# Substitutions in a minibinder against a Cellulophaga nuclease-family protein

The binder covered a surface of helices, strands and loops on a PD-(D/E)XK nuclease superfamily protein from Cellulophaga. Aromatic and aliphatic side chains lay there among charged residues and exposed backbone groups.

Target sequence: MKLPSFFIDDSDSMKYEETIDFFMSWTIRCADSKYLNGSNKTYDRSRLILSKLLHFENAEGLLFSDIKVWKQFENIDLWVELKVNDQDYALIIENKMYSKIHSNQLGRYQKIAEEHYKNDPSRIIIYVLLRPDYELEKQDRPLVILTAFNAVNLEELADCLEEKRTGHDLFDEFWFNWTLDSKEKREKKI

Starting binder, 84 residues: MTLLELAQQFSPSTLEEARRDGRIIAREFKRRGREIRADGSLSKVDRHARLRALQQDAKRALDFLFSKAGTIDEFTRFYDRNVQ

The binder's third helix ran from target Phe56 and Tyr89 past target Ile126, while its fourth met the target helix bearing Arg141, Pro142, Ile145 and Leu146. All structures and binding outcomes here were computed, with no experiment behind them. Each trial began from the best design so far, called the working design.

## Trial 1: glutamine in place of Val45, tryptophan in place of Phe75 and Asp80

Binder Val45 rested against target Val84, Gln87 and Tyr89, Phe75 covered target Ile145 and Leu146, and Asp80 formed a salt bridge with target Arg141. The change seemed to hurt predicted binding badly. No reliable pose emerged, so the loss could not be traced to any one substitution.

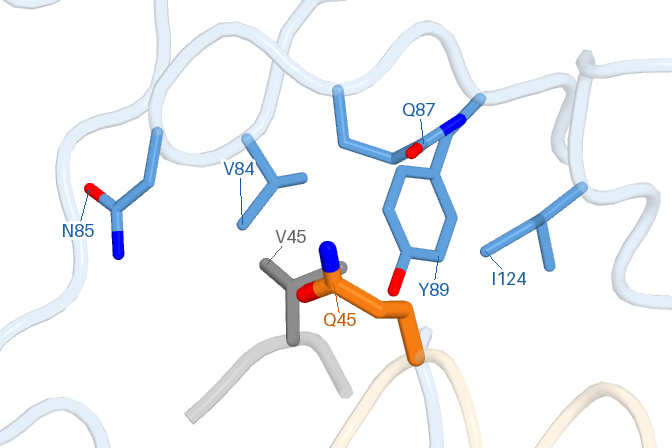
Glutamine (orange) in place of binder Val45 (gray), with target Val84, Asn85, Gln87, Tyr89 and Ile124 in blue. In every panel, a dashed line is a polar contact in that particular model; the discussion ignores those that don't recur across predictions.

## Trial 2: tyrosine in place of His48, phenylalanine in place of Arg52

Binder His48 lay against target Phe56 and Tyr89, hydrogen-bonding to that tyrosine and the target Leu54 backbone, while Arg52 touched target Ile126. As modelled, the variant probably bound worse.

Phe52 kept the old contact, but Tyr48 lay along target His55, Phe56 and Glu57 and bonded to the glutamate, which lost its salt bridge with binder Arg37. The larger ring may have been unable to reproduce histidine's hydrogen bonds.

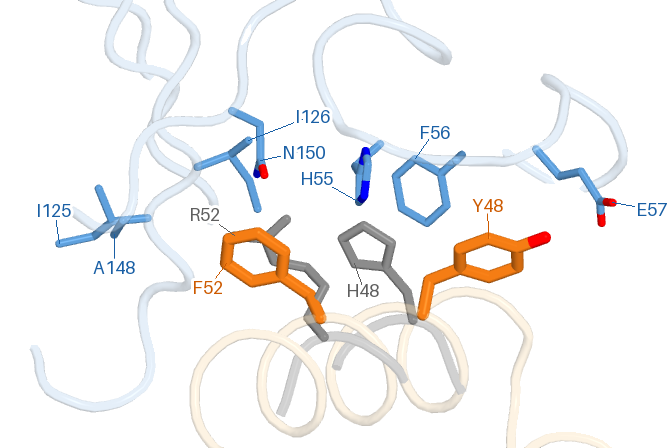
Tyrosine in place of His48 and phenylalanine in place of Arg52, near target His55, Phe56, Glu57 and Ile126.

## Trial 3: asparagine in place of Val45, tryptophan in place of His48

Both old residues met target Tyr89 from the third helix. Affinity was estimated to be far below that of the working design. The binder could not be placed with confidence; added polarity at 45 or bulk at 48 could have spoiled the fit.

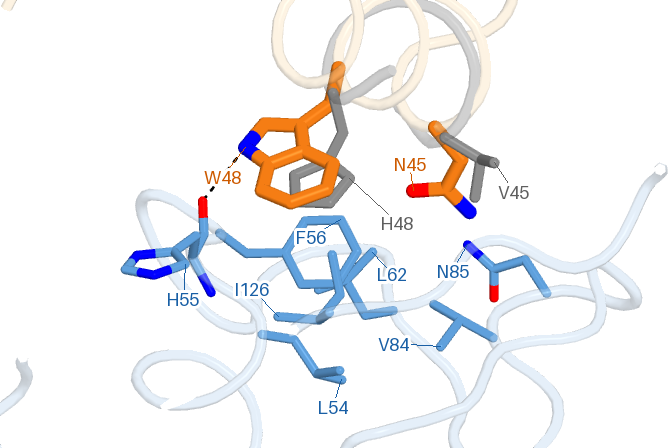
Asparagine in place of Val45 and tryptophan in place of His48, near target Leu54, Phe56 and Val84.

## Trial 4: alanine in place of Phe75

Phe75, on the binder's fourth helix, covered target Ile145 and Leu146. The substitution was expected to weaken the complex greatly. No dependable pose remained, suggesting that a methyl group was too small to bury this hydrophobic patch.

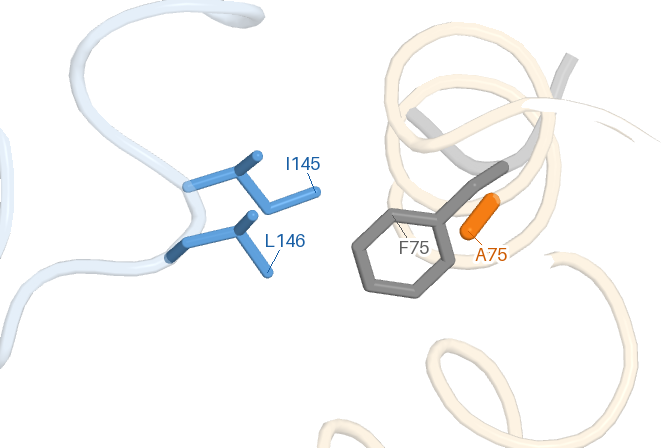
Alanine in place of Phe75, overlaid on the earlier pose beside target Ile145 and Leu146.

## Trial 5: arginine in place of Glu28

Glu28, on the binder's second helix, had no lasting target contact. The variant was predicted to bind about as strongly as the working design and was not kept. Arginine also stayed clear of the target, which probably explained why reversing the charge mattered little.

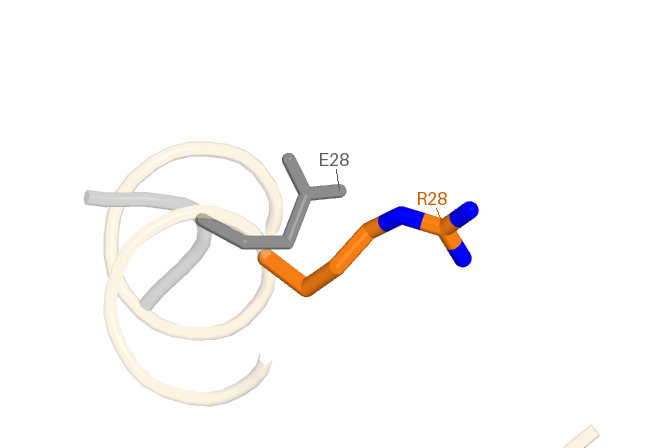
Arginine in place of Glu28, with no target residue near enough to draw.

## Trial 6: isoleucine in place of Asp73

Asp73, on the binder's fourth helix, only grazed target Pro142. The change seemed to do little to predicted binding. Isoleucine settled against the proline, but this peripheral contact apparently added little, and the starting sequence remained the working design.

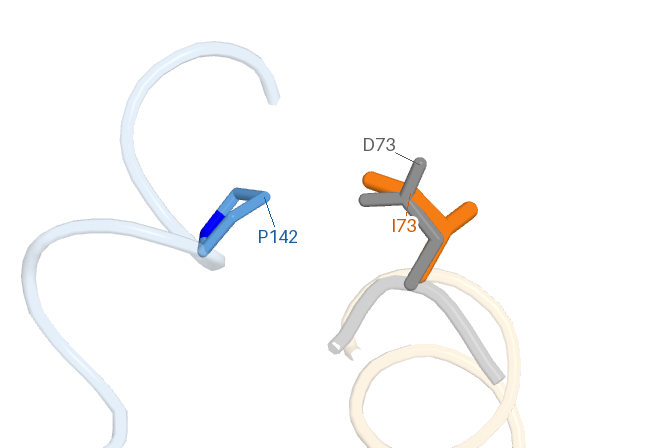
Isoleucine in place of Asp73, beside target Pro142.

## Trial 7: threonine in place of Asp63

Asp63, on the binder's third helix, lay against target Leu146. By the prediction, the variant probably bound better, and it became the working design.

Threonine scarcely reached the leucine. Elsewhere, binder Ala49 met target Ile124, Gln56 met target Ala148, and Lys44 bonded to the target Asn58 backbone, while Arg37 lost its salt bridge and Thr76 left target Ile145. Removing a charge beside a hydrophobic residue may have let the helix settle more favorably.

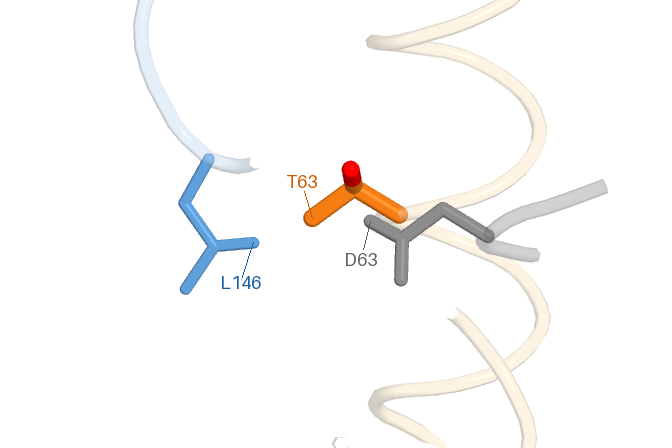
Threonine in place of Asp63, beside target Leu146.

## Trial 8: threonine in place of His48

Binder His48 still touched target Phe56 and bonded to target Leu54 and Tyr89. Estimated affinity fell far below that of the working design. No trustworthy pose was found. Threonine was probably too short to supply the ring's combination of packing and hydrogen bonds.

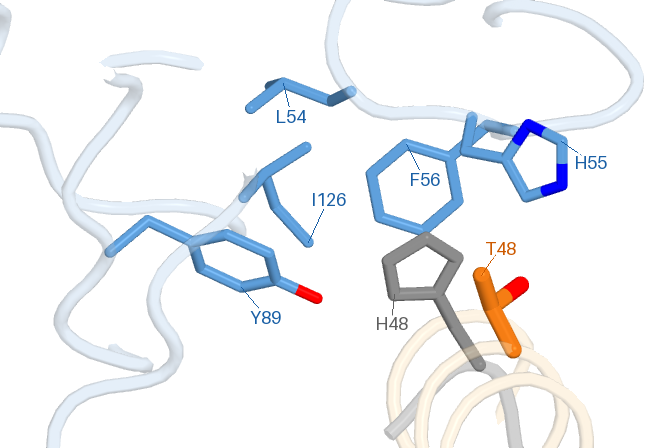
Threonine in place of His48, near target Leu54, Phe56 and Tyr89.

## Trial 9: leucine in place of His48, methionine in place of Ile72, tyrosine in place of Thr76

Binder His48 sat against target Phe56 and Tyr89, Ile72 against target Pro142 and Leu146, and Thr76 against target Arg141. These substitutions were expected to weaken the complex severely. The pose was uncertain. Leucine's inability to form side-chain hydrogen bonds was a plausible cause, though not isolated.

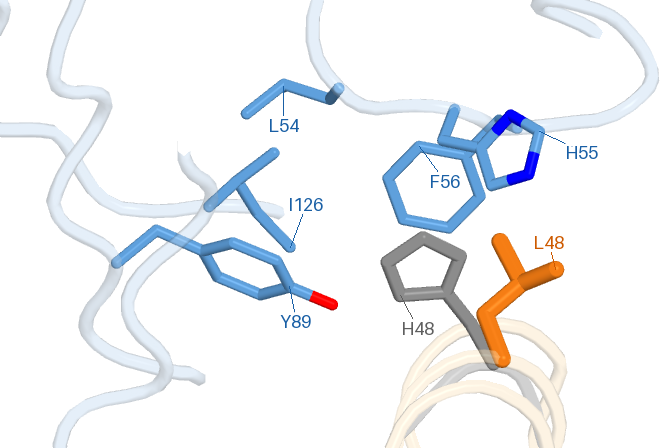
Leucine in place of His48, overlaid on the earlier pose near target Leu54, Phe56 and Tyr89.

## Trial 10: tyrosine in place of Arg52, Thr76 and Asp80

Binder Arg52 touched target His55 and Ile126, while Thr76 leaned on target Arg141 and Asp80 paired with its charge. The variant was computed to bind more strongly, and all three substitutions were carried forward.

Tyr52 kept the packing and added a hydrogen bond to the target Tyr127 backbone. Tyr76 covered target Arg141 and Pro142, whereas Tyr80 merely brushed the arginine. Binder Gln56 and Lys59 gained bonds to the backbone of target Ala148 and Phe149, respectively. Together, these gains probably outweighed the lost salt bridge.

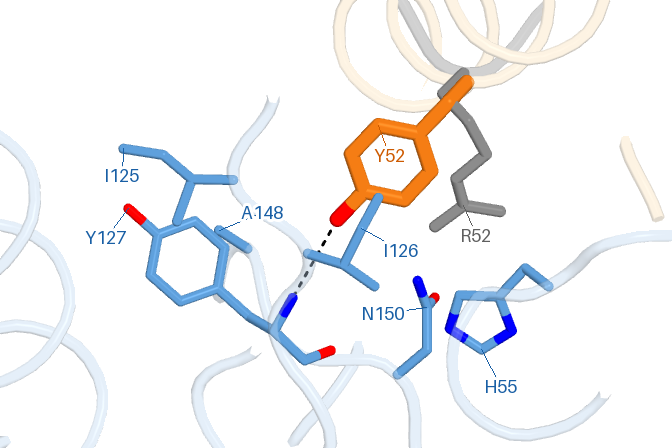
Tyrosine in place of Arg52, near target His55, Ile126 and Tyr127.

## Trial 11: leucine in place of Tyr76

Binder Tyr76 lay over target Arg141 and Pro142. The change seemed to hurt modelled binding. Leucine retained both neighbors and also reached target Ile145, so the contacts did not explain the loss. A flat ring may have suited the arginine better.

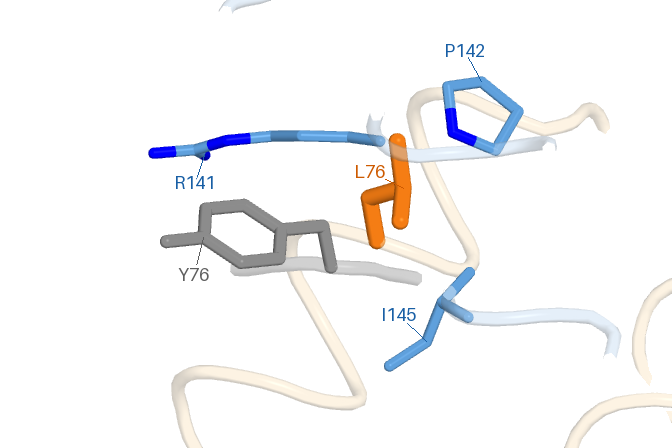
Leucine in place of Tyr76, beside target Arg141, Pro142 and Ile145.

## Trial 12: leucine in place of His48, isoleucine in place of Tyr52

Binder His48 and Tyr52 bonded to the backbone of target Leu54 and Tyr127, respectively. As computed, the variant probably bound far worse. It had no well-defined pose, perhaps because neither aliphatic side chain could make those bonds.

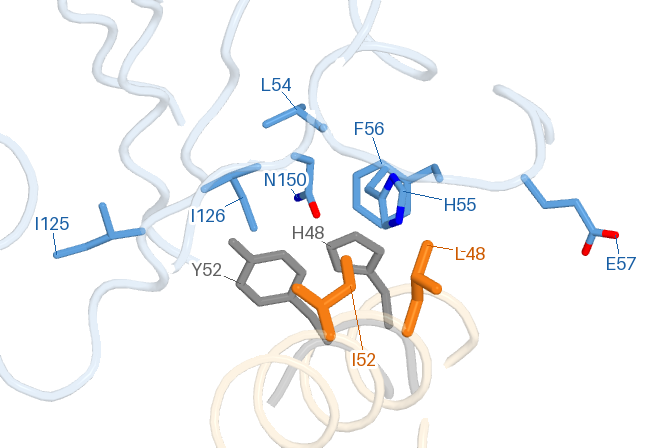
Leucine in place of His48 and isoleucine in place of Tyr52, near target Leu54, Phe56 and Ile126.

## Trial 13: phenylalanine in place of Lys59

Lys59, on the binder's third helix, ran along target Ile145 and bonded to the backbone of target Thr147 and Phe149. Affinity was estimated to be much lower than that of the working design. No reliable complex was obtained. Lysine's flexible chain and charged tip likely suited this loop's carbonyls, to which phenylalanine could offer no equivalent bonds.

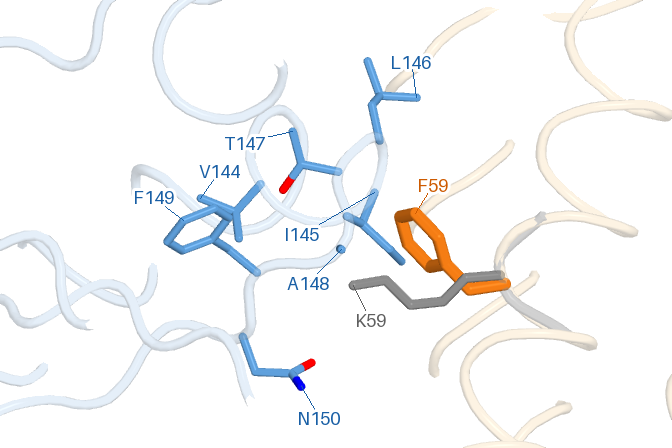
Phenylalanine in place of Lys59, overlaid on the earlier pose near target Ile145, Thr147 and Phe149.

## Trial 14: phenylalanine in place of Tyr52 and Tyr79, glutamine in place of Asp73

Binder Tyr52 engaged target His55, Ile126 and Tyr127, Tyr79 rested on target Ile145, and Asp73 had no stable partner. The substitutions were expected to weaken the complex greatly.

Phe52 kept only target Ile126, Phe79 stayed on target Ile145, and Gln73 remained free. Binder Ile72 also lost target Pro142. The missing hydroxyl at 52 was a likely contributor, although the other substitutions could not be excluded.

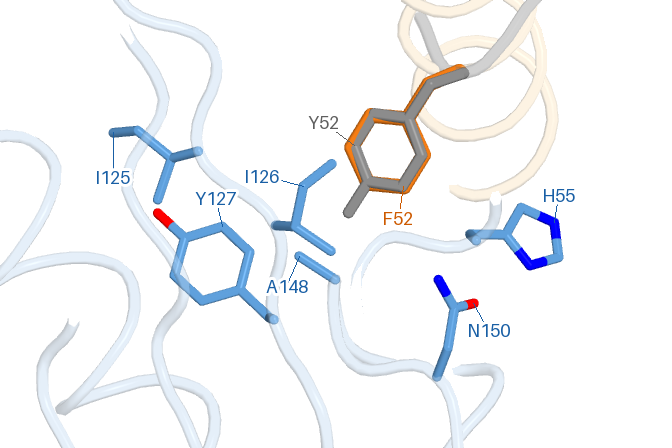
Phenylalanine in place of Tyr52, near target His55, Ile126 and Tyr127.

## Trial 15: serine in place of Lys44, isoleucine in place of Val45

Binder Lys44 bonded to target Asn58 and Glu60 and lay along target Leu62. Val45 nestled among target Phe56, Val84, Asn85, Gln87 and Tyr89. The variant was predicted to bind less strongly than the working design.

Serine lost the hydrogen bonds, presumably for lack of reach, and isoleucine lost target Tyr89. Either could have contributed.

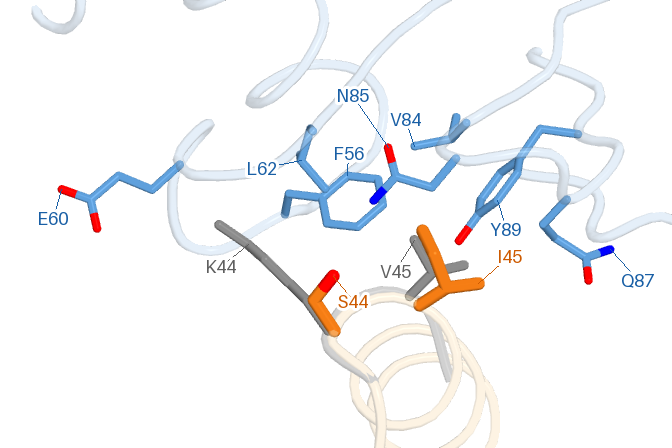
Serine in place of Lys44 and isoleucine in place of Val45, near target Glu60, Leu62, Val84 and Tyr89.

## Trial 16: methionine in place of Lys44, lysine in place of Val45

Binder Lys44 again held the target loop around Glu60, with Val45 beside target Val84 and Tyr89. The change seemed very harmful to computed binding. The pose was unresolved. Methionine lacked the hydrogen-bonding tip, and lysine may have been too long and charged for valine's niche.

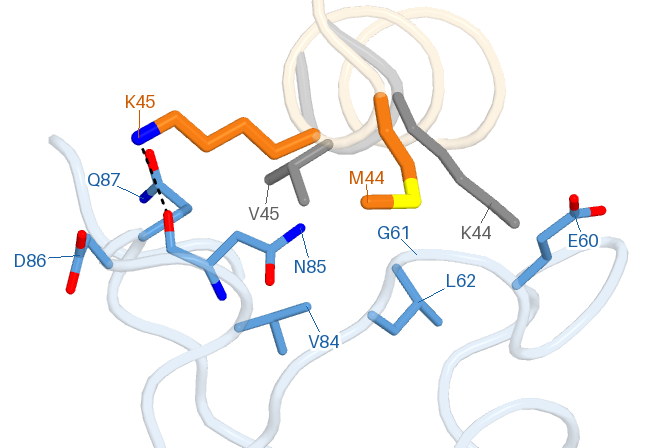
Methionine in place of Lys44 and lysine in place of Val45, near target Glu60, Leu62 and Val84.

## Trial 17: tyrosine in place of Phe29, aspartate in place of Tyr80

Phe29, on the binder's second helix, made no persistent target contact, and Tyr80 only skimmed target Arg141. As modelled, the variant probably bound better, and both substitutions were kept.

Neither new residue held a target contact, so the interface did not explain the gain. Restoring Asp80 did not restore its salt bridge.

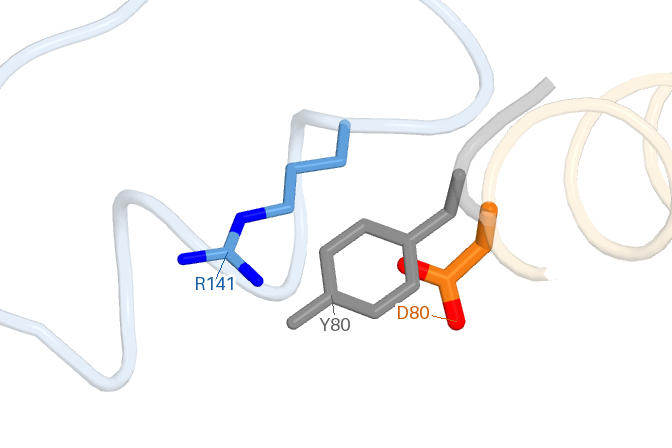
Aspartate in place of Tyr80, near target Arg141.

## Trial 18: serine in place of Tyr52, methionine in place of Tyr79

Binder Tyr52 covered target Ile126 and bonded to the target Tyr127 backbone, while Tyr79 touched target Ile145. Estimated affinity was far lower than that of the working design.

Met79 preserved its contact, but Ser52 lost the bond and hardly reached target Ile126. Binder His48 picked up that isoleucine while losing a bond to the target His55 backbone. A hydroxyl at 52 apparently needed the ring to position it, though methionine's share was unknown.

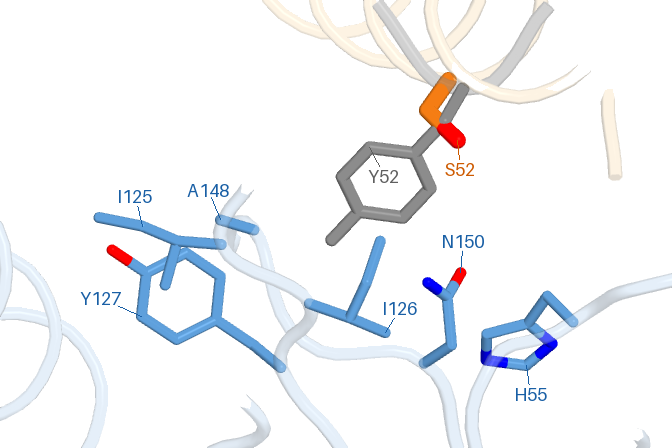
Serine in place of Tyr52, near target His55, Ile126 and Tyr127.

## The final design and what the predictions favored

The design from trial 17 ranked highest, with predicted binding far better than the start. It carried threonine in place of Asp63 and tyrosine in place of Phe29, Arg52 and Thr76.

Final sequence: MTLLELAQQFSPSTLEEARRDGRIIAREYKRRGREIRADGSLSKVDRHARLYALQQDAKRALTFLFSKAGTIDEFYRFYDRNVQ

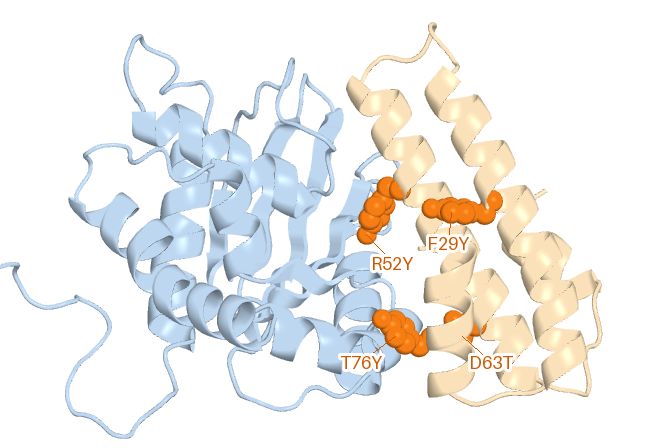
The final complex, with the target pale blue, the binder pale orange and side chains that differ from the start as orange spheres.

On the binder's third helix, the predictions favored side chains that both packed against the target and hydrogen-bonded to its backbone: lysine at 44 and 59, histidine at 48 and tyrosine at 52. Compact, nonpolar valine suited position 45, and neutral threonine was preferred to aspartate at 63.

On the fourth helix, they favored hydrophobic cover for target Pro142, Ile145 and Leu146, supplied by binder Ile72, Phe75, Tyr76 and Tyr79. The starting salt bridges appeared dispensable.

Single substitutions argued most clearly against shrinking binder His48 or Phe75, or putting phenylalanine at 59, and less sharply against leucine at 76. Combined substitutions also suggested avoiding polar side chains at 45, and any loss of the amine at 44 or the ring-mounted hydroxyl at 52.